Biochemist: The target is a helix-turn-helix transcriptional regulator from Staphylococcus: MKKGNKNFKLSNIRERNGFTQQKTADLLHITKQTYNSKENGHTDFTSTEMIKIAKTFNESLDTLFWEEKDNENVKRVV

The starting antibody Fv, numbered sequentially along each chain, is: VH: QVQLVQSGAEVKKPGASVKVSCKASGYTFTNSGINWVRQAPGQGLEWMGEILPKSGVAYYDEKFQGRVTMTRDTSISTAYMELSRLRSDDTAVYYCARRELRGSGSPDYWGQGTTVTVSS VL: DIQMTQSPSFLSASVGDRVTITCRASQSVEDELAWYQQKPEKAPKRLIYKASNLDSGVPSRFSGSGSGTEFTLTISSLQPEDFATYYCQQSLSIPATFGQGTKLEIK

This is the structural model for those sequences.
């Protein structure tokens, strides 16, 4: 499965907290390669992973994982 | 002007617990992580874990998992590290150190250290 | 865990000498490498972050280089106040391990 949509909100918030992809993967008990695939939208995070990330970075799930809807606005293409 | 001030020296017996405090000033406490690092006499630095004060989430070196608890009180800008079931090889200076979240992954400002001595 | 190995463990040098301390990681730490100076009875002081960036207030005779698995800290002209123990630390992964230290003695 190839979605190809990097989660820029997650990436930016992760970097704002000083977390490398490797460190974040360590917290989730997955490999860096698996984390990279999920952050780049090639595979999905599990619900447990999303909750851990949201708690760690003190952000809502909506802020981190809500996809923009294609029919809301013509400003951007995903 | 960033300052981390730690609680005073402790002498403990094996099997006891110790709780070290680290009061931060000169910056917004919730905009940084707090690392805990210890140093046994004549030895090198040993990373123990980090707490993120905004969320309260902590993560540890697994060698301390089950014996260490890191907490904070954001109302007084203070972090805590508690180490339980102390043994003589836990004798060390314990440091807290600030890691600025929007910078490096490594701590920049350090507390003065707290000496914990575990002896029978 | 990522092991960090420093060399040499002890170094004796004269004022004015160029000194190089090496830190090797057991696997790539990318550029997530910091250098610290610790004087006796004092807390460590960070000198270098992200392998090569000099912290504010650190003398320009200090420099860092490297990436991946091999890193160096260089003091271009050793001063008497540089007597200290030096540590590297990787911050790529958990635990954020330190090297064992290099004790630098000034002749």
């Amino acid at each position: 499965m190839k979605k190809g949509n990097k989660n820029f909100k997650l990436s930016n918030i992760r970097e704002r907290n000083g977390f490398t992809q490797q460190k974040t993967a360590d917290l989730l008990h997955i490999t860096k390669q698996t984390y990279n695939s999920k952050e780049n939208g090639h595979t999905d995070f599990t619900s447990t992973e999303m909750i851990k990330i949201a708690k760690t970075f003190n952000e809502s799930l909506d802020t981190l994982f809500w996809e923009e809807k294609d029919n809301e606005n013509v400003k951007r293409v995903v | 002007q960033v300052q981390l001030v730690q609680s005073g020296a402790e002498v403990k017996k094996p099997g006891a617990s110790v709780k070290v405090s680290c009061k931060a000033s000169g910056y917004t406490f919730t905009n940084s992580g707090i690392n805990w690092v210890r140093q046994a006499p004549g030895q090198g630095l040993e990373w123990m874990g980090e707490i993120l004060p905004k969320s309260g989430v902590a993560y540890y070196d697994e060698k301390f998992q089950g014996r260490v608890t890191m907490t904070r009180d954001t109302s007084i800008s203070t972090a805590y590290m508690e180490l339980s079931r102390l043994r003589s090889d836990d004798t060390a200076v314990y440091y807290c150190a600030r890691r600025e979240l929007r910078g490096s992954g490594s701590p920049d400002y350090w507390g003065q250290g707290t000496t914990v001595t575990v002896s029978s | 865990d990522i092991q960090m190995t420093q060399s040499p463990s002890f170094l004796s040098a004269s004022v004015g000498d160029r000194v190089t301390i090496t830190c090797r990681a057991s696997q790539s730490v990318e550029d997530e490498l910091a250098w610290y100076q610790q004087k006796p009875e004092k807390a460590p002081k960070r000198l270098i972050y992200k392998a090569s960036n000099l912290d504010s207030g650190v003398p320009s005779r200090f420099s860092g280089s490297g990436s991946g698995t091999e890193f160096t800290l260089t003091i271009s002209s050793l001063q008497p106040e540089d007597f200290a123990t030096y540590y590297c630390q990787q911050s790529l992964s958990i635990p954020a391990t330190f090297g064992q230290g290099t004790k630098l003695e000034i002749k």

Structural biologist: Every structure and every effect on binding here comes from computation rather than experiment.

Biochemist: The first step is L:I94L, in the light chain's CDR-L3. The isoleucine rests against target K23 and D26, and its backbone hydrogen-bonds to D26. What happens?

Structural biologist: It ranks lower, so the start remains our reference until something outranks it. Leucine keeps those contacts and L:S93 now meets target Q22, but K23 loses its salt bridge with the heavy chain's H:E50 and its hydrogen bond with H:Y59. The different branching may shift the local fit.

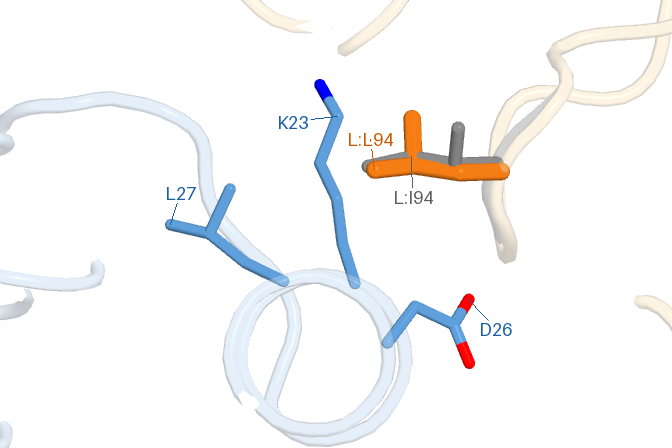
L:I94L beside target K23, D26 and L27, with the old side chain gray, the new one orange and target residues blue. Dashes in these pictures mark polar contacts in a single prediction; the text goes by what most predictions agree on, which may be fewer bonds.

Biochemist: In CDR-H3, H:L101 touches target N17 and shares a backbone hydrogen bond with G18. What about H:L101R?

Structural biologist: Computed binding is about level, and leucine stays. Arginine keeps both contacts and also reaches target R16, apparently to little benefit.

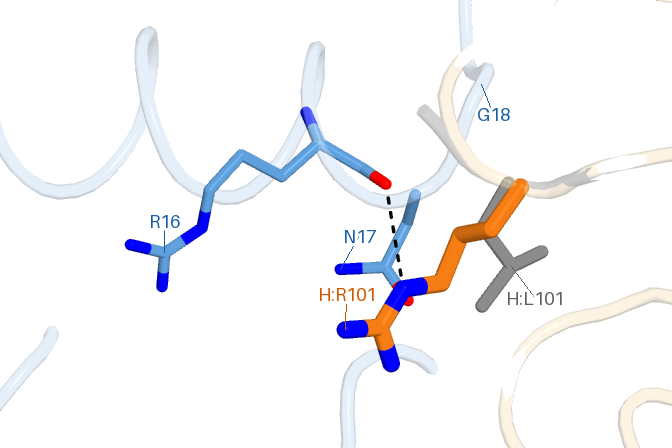
H:L101R with target R16, N17 and G18.

Biochemist: H:L52, in CDR-H2, lies against target F19 and T56. How does H:L52S fare?

Structural biologist: It ranks far lower. The complex cannot be modelled reliably, so there are no contacts to read. A small polar serine probably cannot replace leucine's hydrophobic packing.

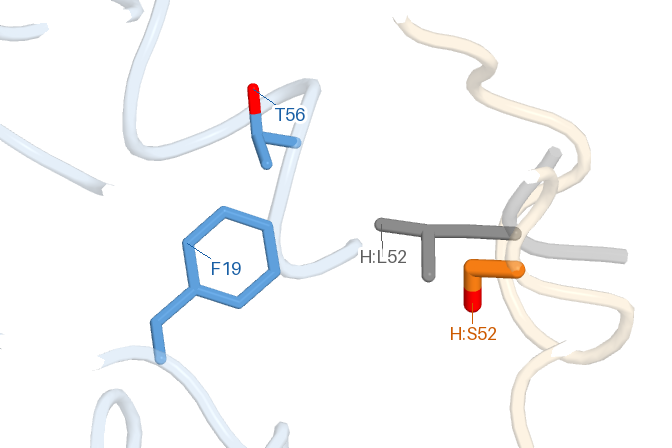
H:L52S with target F19 and T56.

Biochemist: Next come H:L101H and L:E30Q together. The leucine contacts target N17 and G18, while the CDR-L1 glutamate forms a salt bridge with target K32.

Structural biologist: Computed binding goes down sharply, and no dependable arrangement emerges. Glutamine cannot keep the charge pairing, but either change could be responsible.

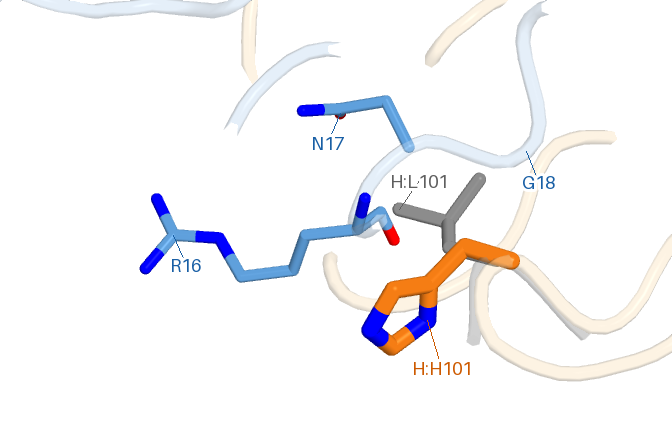
H:L101H laid onto the reference's pose, near target R16, N17 and G18.

Biochemist: And L:A96S? That CDR-L3 alanine has no consistent contact with the target.

Structural biologist: It ranks higher and becomes the reference. Serine makes no steady contact either. H:S55 now touches target N58, while target K23 loses its contacts with H:E50 and H:Y59. Those shifts don't explain the gain.

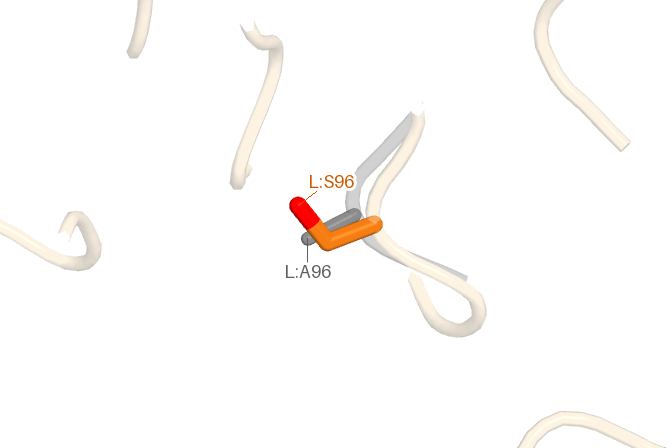
L:A96S, with no target residue close enough to draw.

Biochemist: Now H:R102Q with L:I94R. The CDR-H3 arginine leans on target R16 despite their like charges, and the isoleucine meets target K23 and D26.

Structural biologist: The pair ranks far lower, with the antibody's placement uncertain. A new positive charge beside K23 may be unfavorable, though the two changes aren't separated.

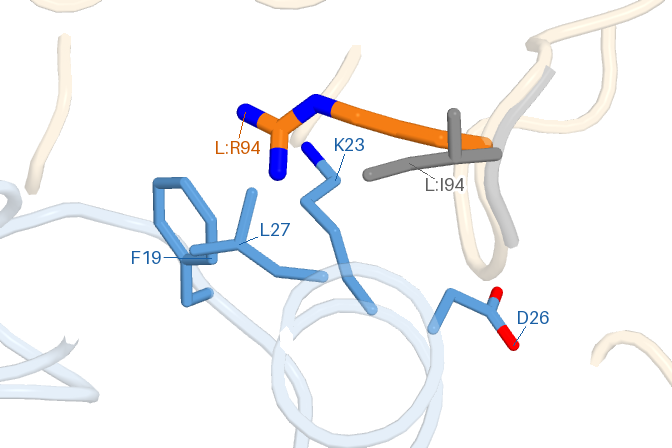
L:I94R laid onto the reference's pose, near target F19, K23, D26 and L27.

Biochemist: L:L92, in CDR-L3, touches target T20 and Q22, and its backbone hydrogen-bonds to T20 and K23. What does L:L92Y do?

Structural biologist: Computed binding goes up, and the change joins the reference. Tyrosine keeps those contacts and adds a hydrogen bond to target K32, while H:Y59 regains its hold on K23. The ring probably preserves the packing while carrying a hydroxyl within reach of K32.

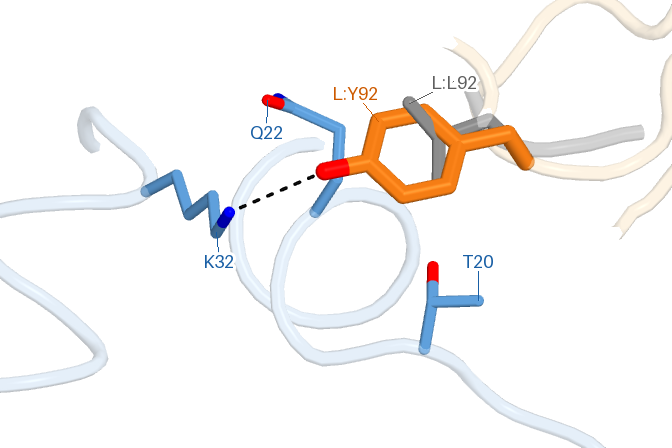
L:L92Y with target T20, Q22 and K32.

Biochemist: What about L:I94L on this reference, where the isoleucine touches target L27 as well as K23 and D26?

Structural biologist: Again it ranks lower. Leucine has the same partners, but H:Y59 loses its hydrogen bond to K23. The L:A96S step lost that bond and still gained, so isoleucine's shape seems the likelier explanation.

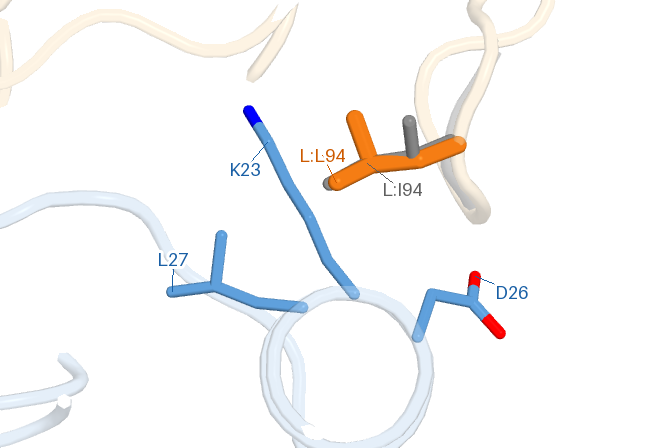
L:I94L with target K23, D26 and L27.

Biochemist: H:R99, in CDR-H3, hydrogen-bonds to the backbone of target N17 and sits near the like charge of K23. How does H:R99L compare?

Structural biologist: Computed binding goes down steeply. Leucine only grazes K23, and the N17 bond is gone. So are the bonds from H:L101 to target G18 and from L:Y92 to target K32, along with H:V57's contact with target K55. New links from H:K54 to target E59 and H:S55 to target T56 don't compensate. Arginine's long, hydrogen-bonding side chain probably anchors the loop.

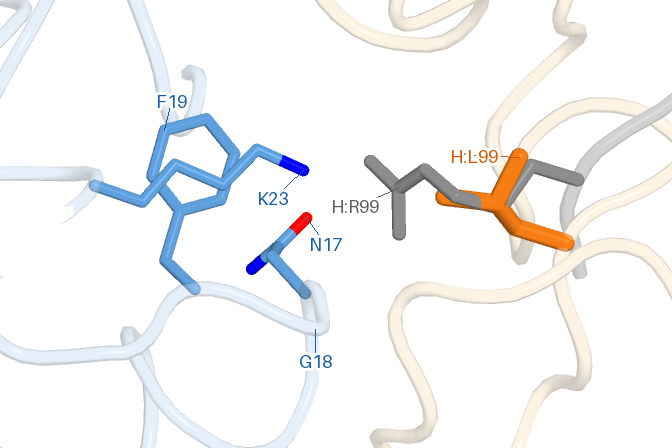
H:R99L with target N17, G18, F19 and K23.

Biochemist: Then H:Y59D, in CDR-H2. The tyrosine lies across target F19, K23 and L27 and hydrogen-bonds to K23.

Structural biologist: That ranks far lower. Aspartate merely brushes L27 and forms no salt bridge with K23. This largely hydrophobic patch seems to need a broad side chain more than an opposite charge.

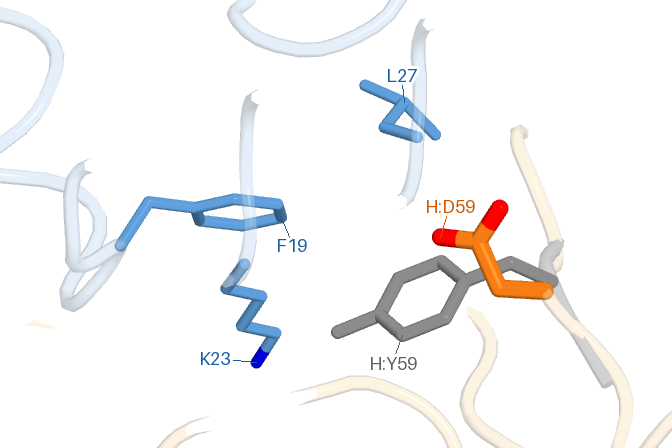
H:Y59D with target F19, K23 and L27.

Biochemist: What of H:V57P with H:R102Y? The CDR-H2 valine touches target K55 and T56, and the arginine now has a backbone hydrogen bond with target R16 alongside its packing.

Structural biologist: Computed binding goes down a long way. Both new residues touch the same partners, but the backbone bonds to R16 and, from H:L101, to target G18 disappear. Either change might displace CDR-H3.

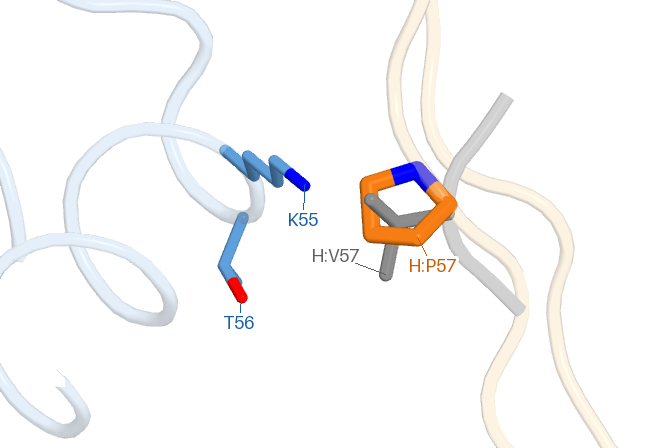
H:V57P with target K55 and T56.

Biochemist: And H:V57Y with H:L101F, replacing the valine on target K55 and T56 and the leucine on target N17 and G18?

Structural biologist: Together they rank lower. Tyrosine touches target L27, K52 and T56, while phenylalanine keeps N17 but loses the G18 bond. H:Y59 also lets go of target K23, and L:Y92 loses its packing against target T20. The added bulk may unsettle the fit, though neither ring can be singled out.

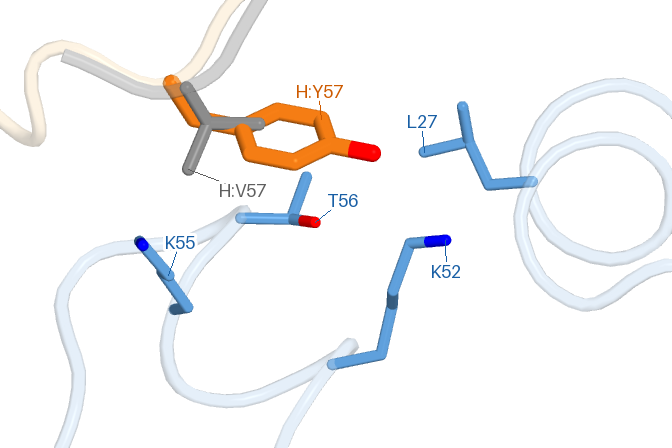
H:V57Y with target L27, K52, K55 and T56.

Biochemist: What does H:L101Y do alone, at that same contact with target N17 and G18?

Structural biologist: Computed binding goes down. Tyrosine touches N17 but loses the G18 backbone bond, as phenylalanine does. Since the long, flexible arginine keeps it, a rigid ring is the likely problem.

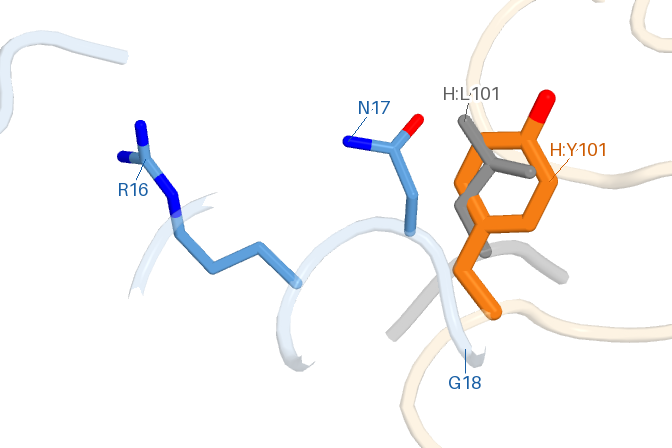
H:L101Y with target R16, N17 and G18.

Biochemist: Next are H:P53I in CDR-H2 and H:G103K in CDR-H3. Neither original residue steadily touches the target.

Structural biologist: The pair ranks higher, and both enter the reference. Neither new residue makes a lasting contact. H:S55 gains a hydrogen bond to the backbone of target T56, while H:Y59 loses contact with target K23. Replacing proline and glycine may reshape the loops, but the credit can't be divided.

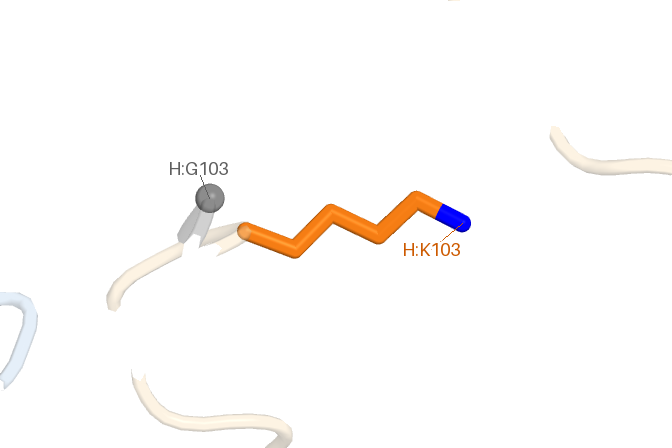
H:G103K, with no target residue close enough to draw.

Biochemist: How about H:L101A with L:Y92D? The leucine meets target N17 and G18, and the tyrosine meets target T20, Q22, K23 and K32.

Structural biologist: They rank about the same as the reference, so neither is kept. Alanine retains both contacts. Aspartate keeps the backbone bonds and Q22, trading the K32 bond and T20 packing for another hydrogen bond to T20. H:R102 loses its backbone bond to target R16. Both changed positions may work largely through their backbones, or the effects may cancel.

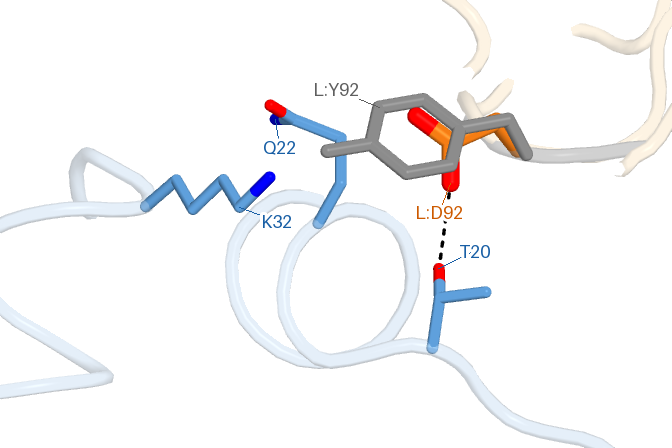
L:Y92D with target T20, Q22 and K32.

Biochemist: L:E32, in CDR-L1, sits against target T20. What follows from L:E32K?

Structural biologist: Computed binding goes down sharply, with no trustworthy model of the complex. The T20 contact alone doesn't explain that, but the reversed charge may be repelled by this lysine-rich face of the target.

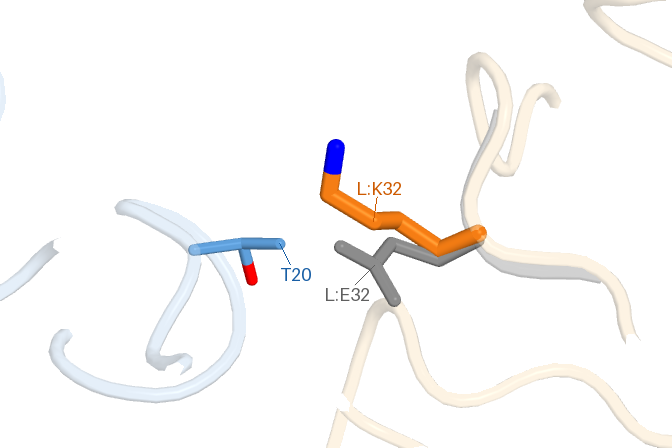
L:E32K laid onto the reference's pose, near target T20.

Biochemist: Back at H:L52, against target F19 and T56, what does H:L52V give?

Structural biologist: It ranks far lower. Valine still touches F19 but loses T56, probably because it is too short to span both.

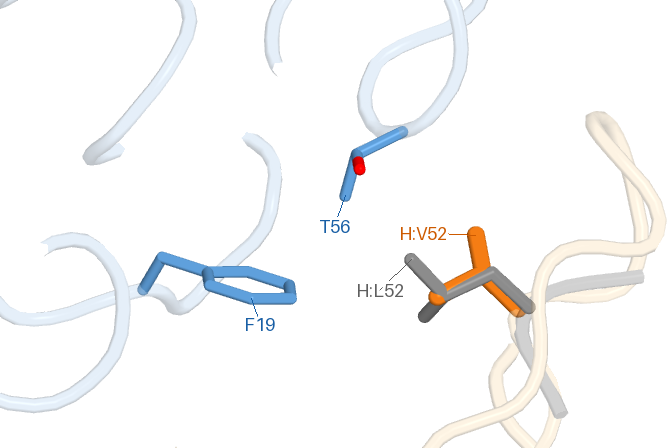
H:L52V with target F19 and T56.

Biochemist: And H:L52I, where leucine meets those same two residues?

Structural biologist: It ranks lower, though the drop is smaller than with valine. Isoleucine makes only glancing contact with F19 and T56, suggesting that branching matters as well as size.

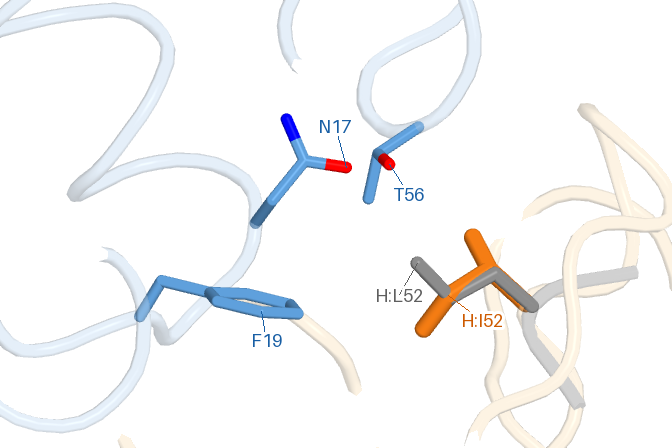
H:L52I with target N17, F19 and T56.

Biochemist: Which design comes out best overall?

Structural biologist: The one carrying L:A96S, L:L92Y, H:P53I and H:G103K. It ranks far higher than the start, with a confidently predicted interface: VH: QVQLVQSGAEVKKPGASVKVSCKASGYTFTNSGINWVRQAPGQGLEWMGEILIKSGVAYYDEKFQGRVTMTRDTSISTAYMELSRLRSDDTAVYYCARRELRKSGSPDYWGQGTTVTVSS VL: DIQMTQSPSFLSASVGDRVTITCRASQSVEDELAWYQQKPEKAPKRLIYKASNLDSGVPSRFSGSGSGTEFTLTISSLQPEDFATYYCQQSYSIPSTFGQGTKLEIK

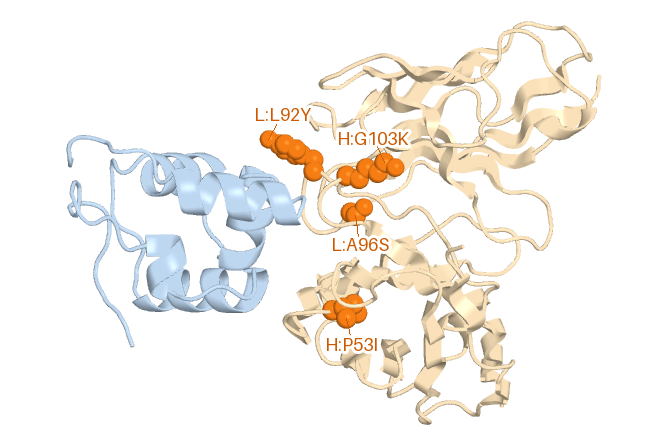
The final complex, with the target pale blue, the binder pale orange and side chains that differ from the start as orange spheres.

Biochemist: So what does this target want from a binder?

Structural biologist: The predictions favor closely fitted hydrophobic side chains: leucine at H:52 against target F19 and T56, tyrosine at H:59 over F19 and L27, and isoleucine at L:94 against K23, D26 and L27. H:S55 and H:V57 add contacts around target T56.

They also favor hydrogen bonds to the target's backbone from R16 to G18, supplied by H:R99 and the backbones of H:L101 and H:R102. At L:92, tyrosine beats leucine and reaches target K32, although aspartate is tolerated alongside H:L101A. The acidic L:E30 and L:E32 remain, with clearer evidence for the latter. Loop positions without direct contacts can also raise computed binding.

They disfavor shortening or rebranching H:L52, leucine at L:94 or H:99, aspartate at H:59, an aromatic ring at H:101 and lysine at L:32.